Side-chain substitutions in a nanobody modelled against a Bacillota Zn-dependent hydrolase

The target is a Zn-dependent hydrolase from Bacillota, possibly a single domain of it: MIVVVSINMKEFKIAAGPDIISRGFVYMRESGDLISEAQVLISKHLEKVLERKTNQWSEIKNEITETLAPFLYERTKRRPMILPIIMEI

The starting nanobody, numbered sequentially along its chain, is: QVQLVETGGGLVQAGGSLRLSCAASGNIDNIIFQGWFRQAPGKQRELVAAIIDEEDNYYADSVKGRFTISRDNTKGSVYLQMNSLKPEDTAVYYCAAAGPGGDDEQYDYWGRGTQVTVSS

Modelled complex:
């Protein structure tokens, strides 16, 4: 599972995404709601991290995995590999 | 270092088609994401389509069935075929490439963008 998010590091804001790209993890119709809920949850947690005006990419990457992994486990009982891809705008 | 150059933008009538091209130069060994973003004036940039590791394709819901992303594996060029264009597709289209990097490393690249204008 790949999470793509673009960050404006001058304004400390999400500039695009998060976009979740599933590599065969979810094939069911109900997966659309799961992905949408995950996007909202990641956005909320990333906004809090960015309020601290961090310059460390590791904090952003870690927040994505630490937010998404428990959410997916609670909803699916699965622990997919999560690969954050951060882009700077 | 990777440099991305977009071509193929322009003015087109609604219902028309355009094909965007993205030429990549430099070392792409650490790149697993290649895609197209777009940004309309006053709006957030959005991911339109992507190829992940040449196996998985992504499309935004707003373009599914109309847009097709492809890659020339020999050249490493990425293309966006845009059919049945709507005025809502009017934006600057950016080619993008990225990889996961290390903990505090970044491998992300943007093109300069190409304007696509769809007149009604």
């Amino acid at each position: 599972m790949i999470v793509v998010v673009s960050i404006n590091m001058k304004e400390f804001k999400i500039a695009a995404g998060p976009d979740i790209i599933s590599r065969g993890f979810v094939y069911m119709r109900e997966s659309g709601d799961l992905i949408s809920e995950a996007q909202v949850l990641i956005s909320k947690h990333l906004e809090k991290v960015l309020e601290r005006k961090t310059n460390q990419w590791s904090e952003i990457k870690n927040e994505i995995t630490e937010t998404l992994a428990p959410f997916l486990y609670e909803r699916t009982k699965r622990r997919p590999m999560i690969l954050p891809i951060i882009m700077e705008i | 270092q990777v440099q991305l150059v977009e071509t193929g933008g322009g003015l087109v009538q609604a219902g028309g088609s355009l094909r965007l091209s993205c030429a990549a130069s430099g070392n792409i060994d650490n790149i697993i994401f290649q895609g197209w973003f777009r940004q309309a004036p006053g709006k957030q940039r959005e991911l339109v389509a992507a190829i992940i590791d040449e196996e998985d394709n992504y499309y935004a819901d707003s373009v599914k069935g109309r847009f097709t992303i492809s890659r020339d594996n020999t050249k490493g060029s990425v293309y966006l075929q845009m059919n049945s264009l709507k005025p809502e597709d009017t934006a600057v289209y950016y080619c993008a490439a990225a990889g996961p990097g290390g903990d505090d490393e970044q491998y992300d690249y943007w093109g300069r963008g190409t304007q696509v204008t769809v007149s009604s």

All structures and effects on binding described here are computed, and none has been measured.

1. The first step, I52V/Y58K in CDR2, is expected to reduce affinity sharply. In the starting design, binder I52 lies against the target's strand residues I2 and I21, while binder Y58 also covers I21 and hydrogen bonds to target D19. Valine shortens one hydrophobic side chain and lysine replaces the ring with a flexible, charged one, so either could leave I21 poorly covered. The variant has no reliable pose, and the starting design remains the incumbent.

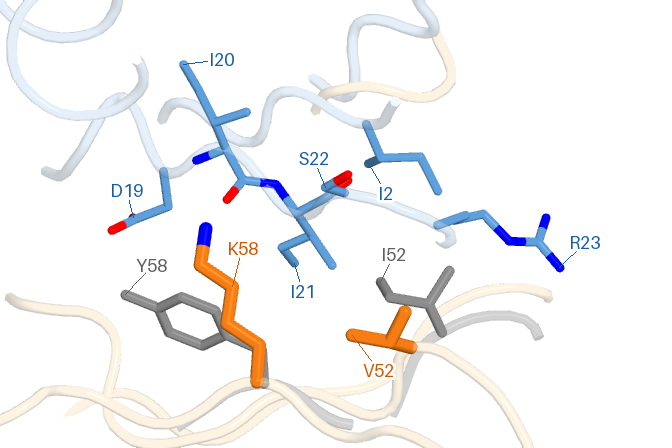
I52V/Y58K overlaid on the earlier pose near target I2, D19, I21 and R23, with old side chains gray, new ones orange and target residues blue. These views use one predicted model apiece and draw its polar contacts as dashes; some don't hold up in repeat predictions, and the text doesn't count them.

2. A98R/E105D, in CDR3, is expected to hurt greatly. Binder A98 rests on target M87, and binder E105 hydrogen bonds through its backbone to target K61. Aspartate could in principle keep that bond, whereas arginine brings bulk and charge to a nonpolar contact made by a methyl group. With no dependable placement for the variant, the two effects cannot be separated.

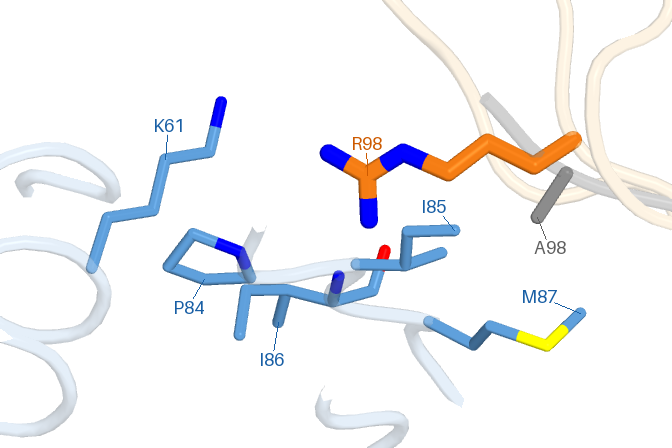
A98R overlaid on the earlier pose, beside target K61 and P84 to M87.

3. With I52K/D103T, a large loss of affinity is expected. Lysine puts a charge where binder I52 meets the hydrophobic target pair I2 and I21. In CDR3, D103 forms a main-chain hydrogen bond with target S58, which a branched threonine might distort by favoring another backbone shape. Both explanations are tentative, since the model cannot place the variant with confidence.

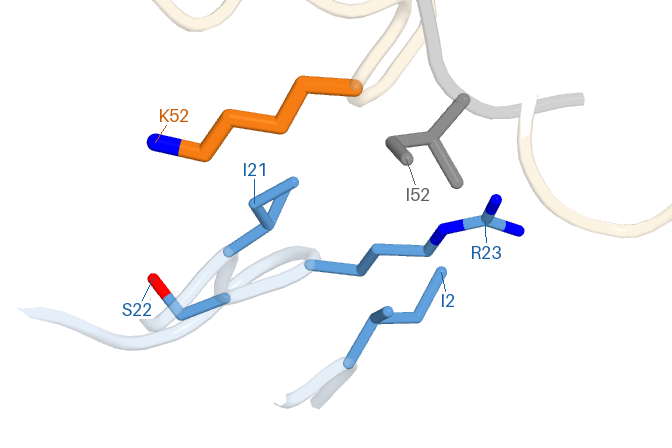
I52K with target I2, I21, S22 and R23.

4. D53S/E105D is expected to reduce affinity. Binder D53 in CDR2 forms a salt bridge with the target's loop residue R23, and the neutral serine finds no lasting partner. D105 keeps the backbone bond to target K61. Elsewhere, binder F37 and A96 leave target M87, and binder Q44 stops packing against target A15. The lost charge pair may matter, but so may this wider loosening, and neither substitution is tested alone.

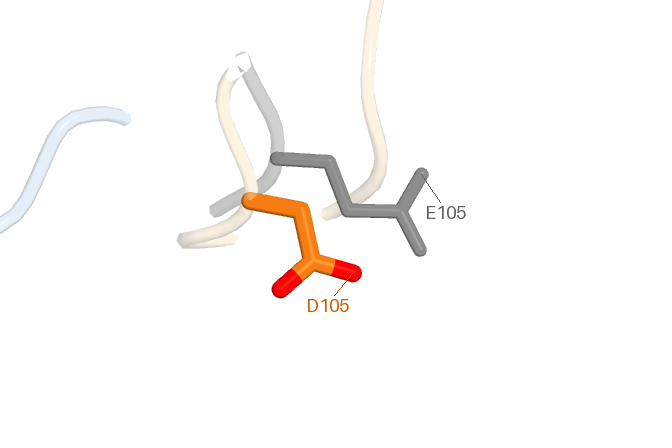
E105D, with no target residue near enough to be drawn.

5. F33I/Y58Q is expected to hurt severely. Binder F33 in CDR1 spans target V4 and M87, and binder Y58 engages target D19 and I21. Isoleucine stays hydrophobic and glutamine can still hydrogen bond, but neither offers the broad face of a ring. Reduced coverage of the target's strands at either site could explain why no convincing complex emerges.

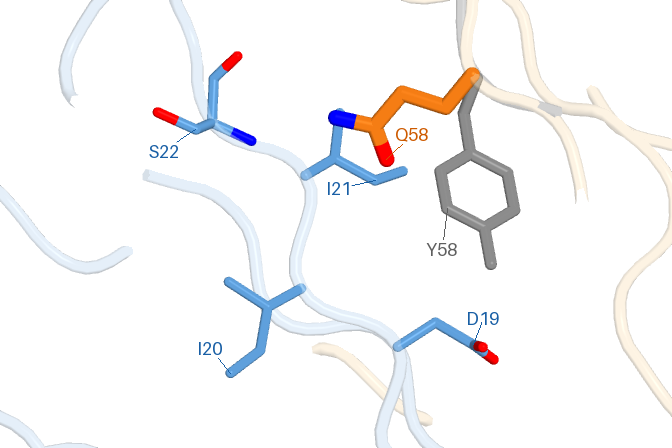
Y58Q overlaid on the earlier pose, next to target D19 to S22.

6. The single substitution D104G is expected to reduce affinity by a wide margin. This CDR3 aspartate hydrogen bonds to the backbone of the target's helical residues W57 and S58, and makes a further bond to S58; glycine holds no steady contact. Binder P100 also loses its backbone bond to target K61, A96 leaves target M87, and F33 replaces I32 on target I85. Carboxylates suit the exposed amides at the start of a helix, so D104 probably anchors the loop there.

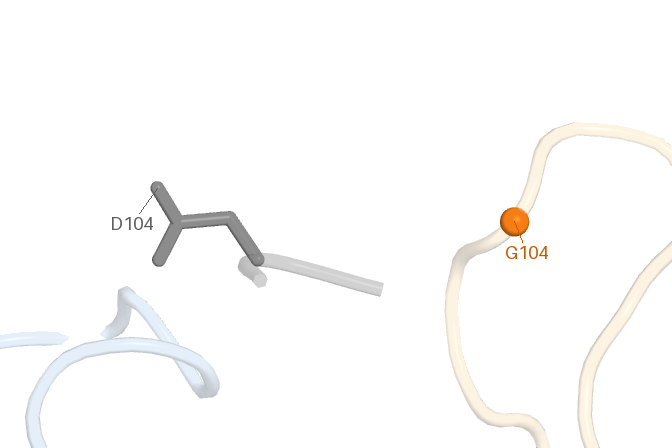
D104G with the old binder overlaid on the new pose, and no target residue within drawing range.

7. For F33V/Q106V, the expectation is a steep fall in affinity. Valine has much less reach than the binder's F33 ring toward target V4 and M87. In CDR3, Q106 lies along target W57 and I86 and hydrogen bonds to the I86 backbone, which a valine side chain cannot do. No trustworthy pose is found, and either shortening could be responsible.

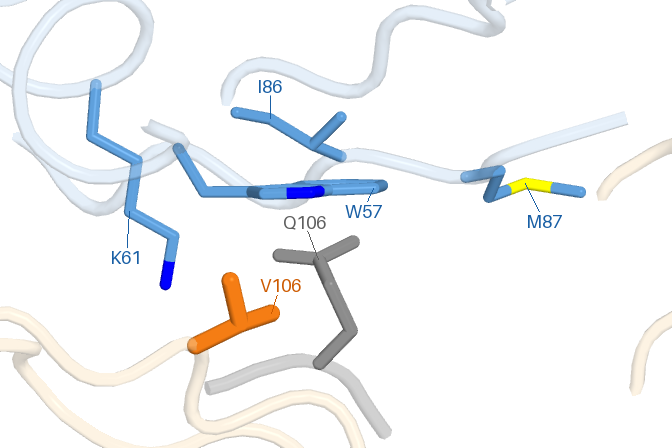
Q106V among target W57, K61, I86 and M87.

8. D56I/D108S is expected to enhance affinity. In CDR2, isoleucine gives up the salt bridge of binder D56 to target R23 but still packs against that arginine. In CDR3, serine preserves both the contact with target M87 and the hydrogen bond to the backbone of target E88, although binder Q106 loses its bond to target I86. The contacts do not account for the gain. Removing a negative charge near the acidic E88 may contribute, but the substitutions are not separated, and both pass into the new incumbent.

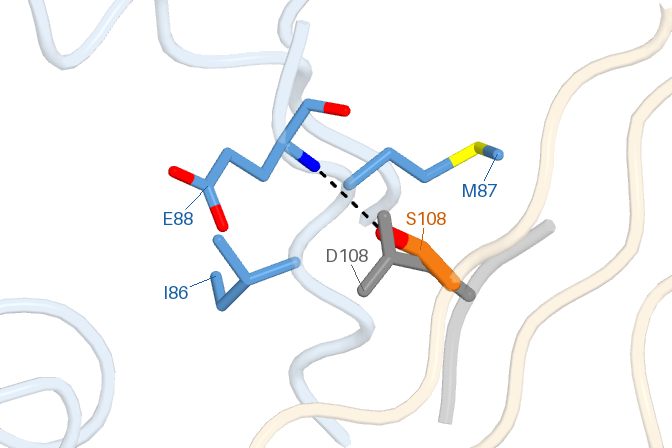
D108S beside target I86, M87 and E88.

9. Y58L is expected to hurt substantially. In the incumbent, binder Y58 packs against target I21 without the earlier bond to D19, and leucine keeps that packing. The losses appear in the framework, where binder F37 leaves target A16 and M87, and Q44 loses its hydrogen bond to the backbone of target I14. The tyrosine's size and flat shape may set how the nanobody sits, in a way that hydrophobicity alone cannot.

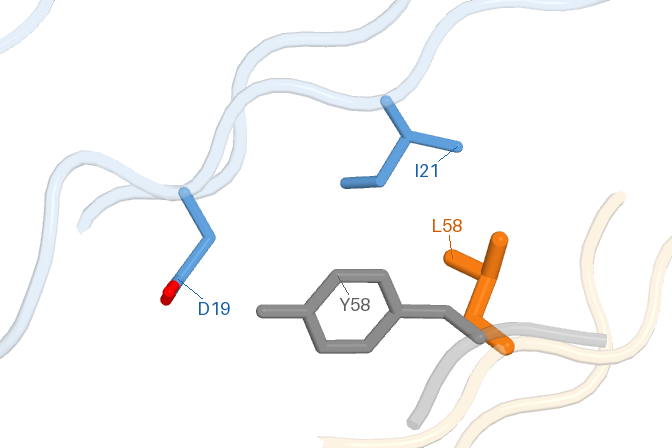
Y58L near target D19 and I21.

10. A marked reduction in affinity is expected from F33R. The incumbent's F33 sits on a nonpolar patch formed by target V4, I85 and M87, where arginine would have to bury a charge without an acidic partner. The variant yields no credible pose. Because this substitution stands alone, it gives direct evidence that the position is sensitive.

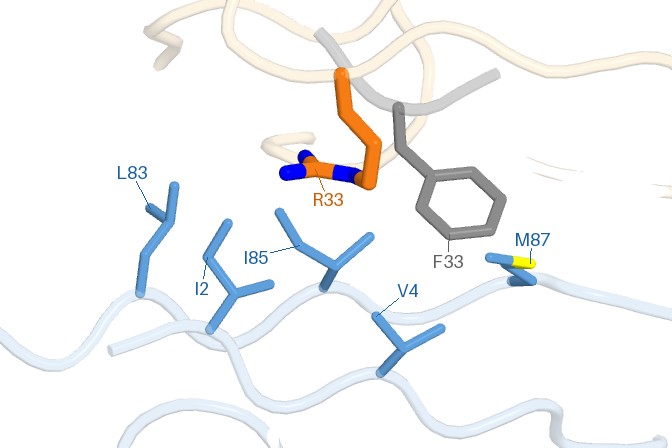
F33R facing target I2, V4, L83, I85 and M87.

11. S108A is expected to reduce affinity. Alanine still contacts target M87 but loses the serine's hydrogen bond to the backbone of target E88, and binder D104 loses its bond to the backbone of target S58. A side chain that takes up room beside the strand without bonding to it may be a poor fit, with effects that spread along CDR3. The incumbent keeps its serine.

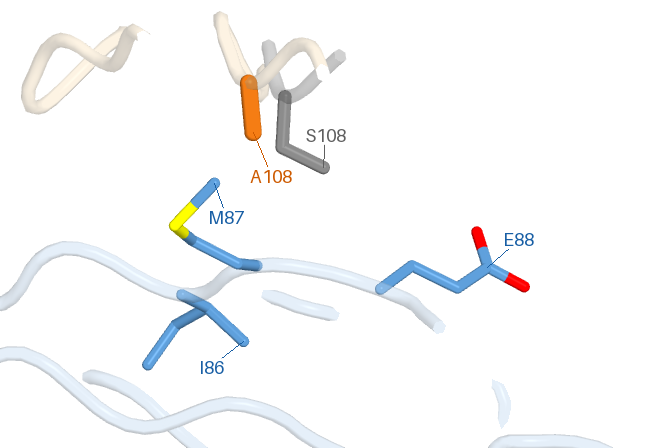
S108A alongside target I86, M87 and E88.

12. S108G is expected to help. Glycine only grazes target I86 and M87 and also lacks the bond to target E88. However, binder Q106 now packs against E88 and bonds to its backbone, and D104 gains packing on target S58, while F33 leaves target M87. The serine's bond is therefore dispensable. Glycine's small size or backbone freedom may let its neighbors settle in a way that alanine does not allow. This variant becomes the incumbent.

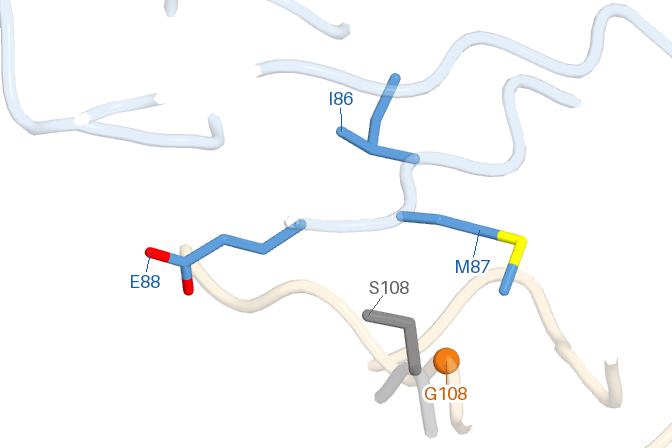
S108G with target I86, M87 and E88.

13. Y109L is expected to leave affinity essentially unchanged. Tyrosine and leucine alike only brush target M87, which suggests that this CDR3 ring contributes little to the interface. The incumbent retains Y109.

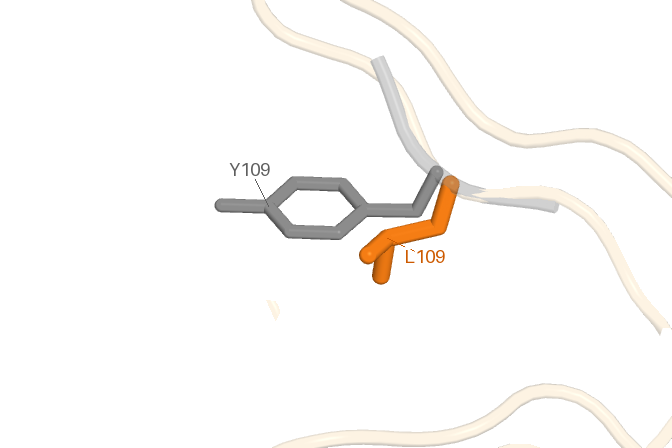
Y109L, with no target residue close enough to appear.

14. Y58K/D104W is expected to hurt heavily. Lysine removes the binder ring that covers target I21. Tryptophan replaces the compact carboxylate that fits against target Q56 and S58 and bonds to the backbone of W57 and S58. The complex cannot be modelled reliably. Both positions are sensitive when substituted alone, in steps 6 and 9, so either could be the cause.

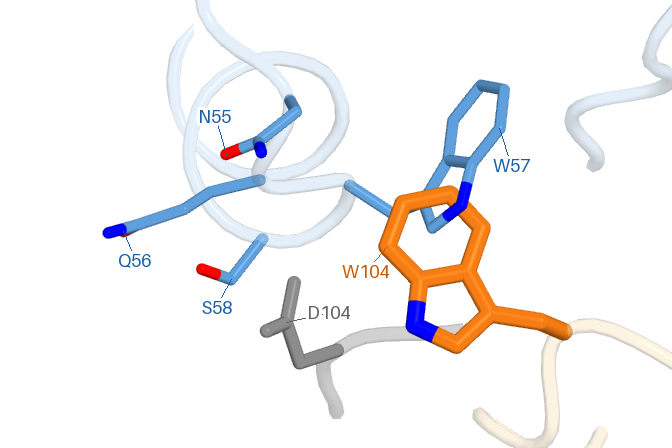
D104W overlaid on the earlier pose, by target N55 to S58.

15. Affinity is expected to drop sharply with F33S/Y107W. A small, polar serine would probably uncover target V4, which binder F33 still contacts. In CDR3, Y107 makes only glancing contact with target I86, and tryptophan adds bulk there. The result agrees with the other F33 variants, but no firm pose is obtained and a contribution from W107 cannot be excluded.

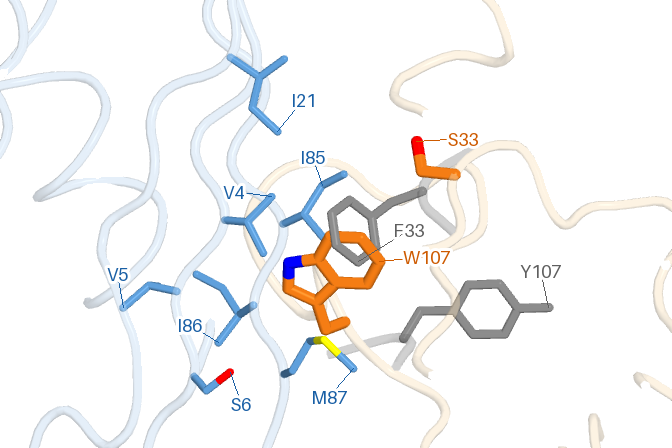
F33S/Y107W overlaid on the earlier pose, with target V4, S6, I21 and I85 to M87.

16. I32P/Y58L is expected to reduce affinity greatly. Binder I32 rests against target I85, and proline would both reshape that contact and constrain the CDR1 backbone. Leucine again replaces the ring over target I21. The variant's placement is uncertain, and since Y58L alone is already costly in step 9, little can be concluded about proline.

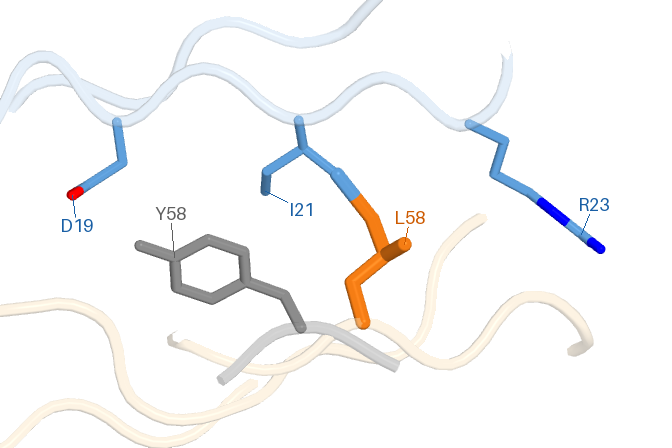
Y58L with target D19, I21 and R23.

17. I56V is expected neither to help nor to hurt appreciably. The shorter valine no longer keeps the binder's contact with target R23, which suggests that this packing is worth little. The incumbent keeps I56.

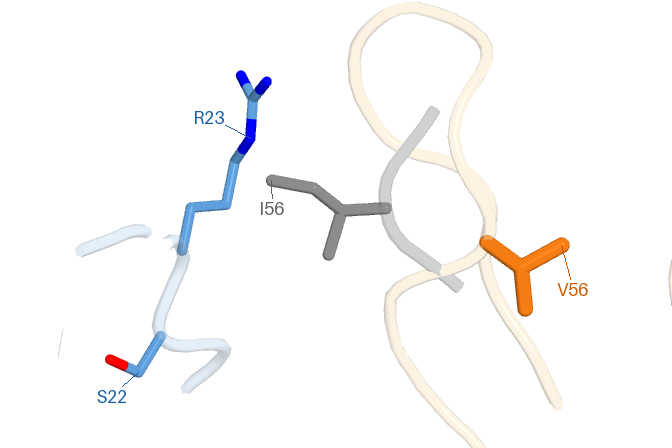
I56V next to target S22 and R23.

The best design is that of step 12, which differs from the start by D56I/D108G. Its interface is modelled with confidence, and its predicted binding is much better than that of the starting nanobody.

Its sequence is: QVQLVETGGGLVQAGGSLRLSCAASGNIDNIIFQGWFRQAPGKQRELVAAIIDEEINYYADSVKGRFTISRDNTKGSVYLQMNSLKPEDTAVYYCAAAGPGGDDEQYGYWGRGTQVTVSS

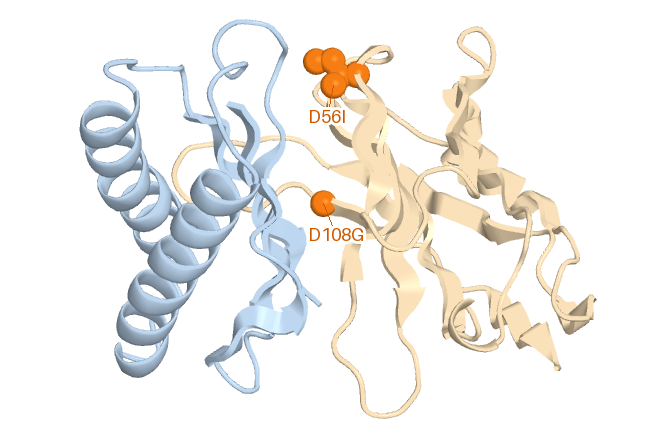
The whole final complex, with the target pale blue, the binder pale orange and side chains that differ from the start as orange spheres.

The predictions favor a binder that covers the target's hydrophobic strands with nonpolar side chains. Binder F33 lies on target V4, I32 on I85, I52 on I2 and I21, and Y58 on I21, while the small A96 and A98 meet target M87. The framework extends this surface through F37 and Q44 at target I14 to A16, and W110 at target M87 to I89. The rings at binder positions 33 and 58 are best kept, as every variant that replaces either fares much worse. Charged residues at 33 are best avoided, and more tentatively at 52 and 98, which change only in pairs.

At the helix and the neighboring strand, the predictions favor polar contacts to the target backbone. Binder position 104 suits an aspartate at target W57 and S58, and Q106 reaches target E88, while the CDR3 main chain bonds to target K61. At binder position 108, glycine is preferred to serine, and serine to alanine. Positions 56 and 109 tolerate the aliphatic replacements tried, and the best design needs no salt bridge to target R23.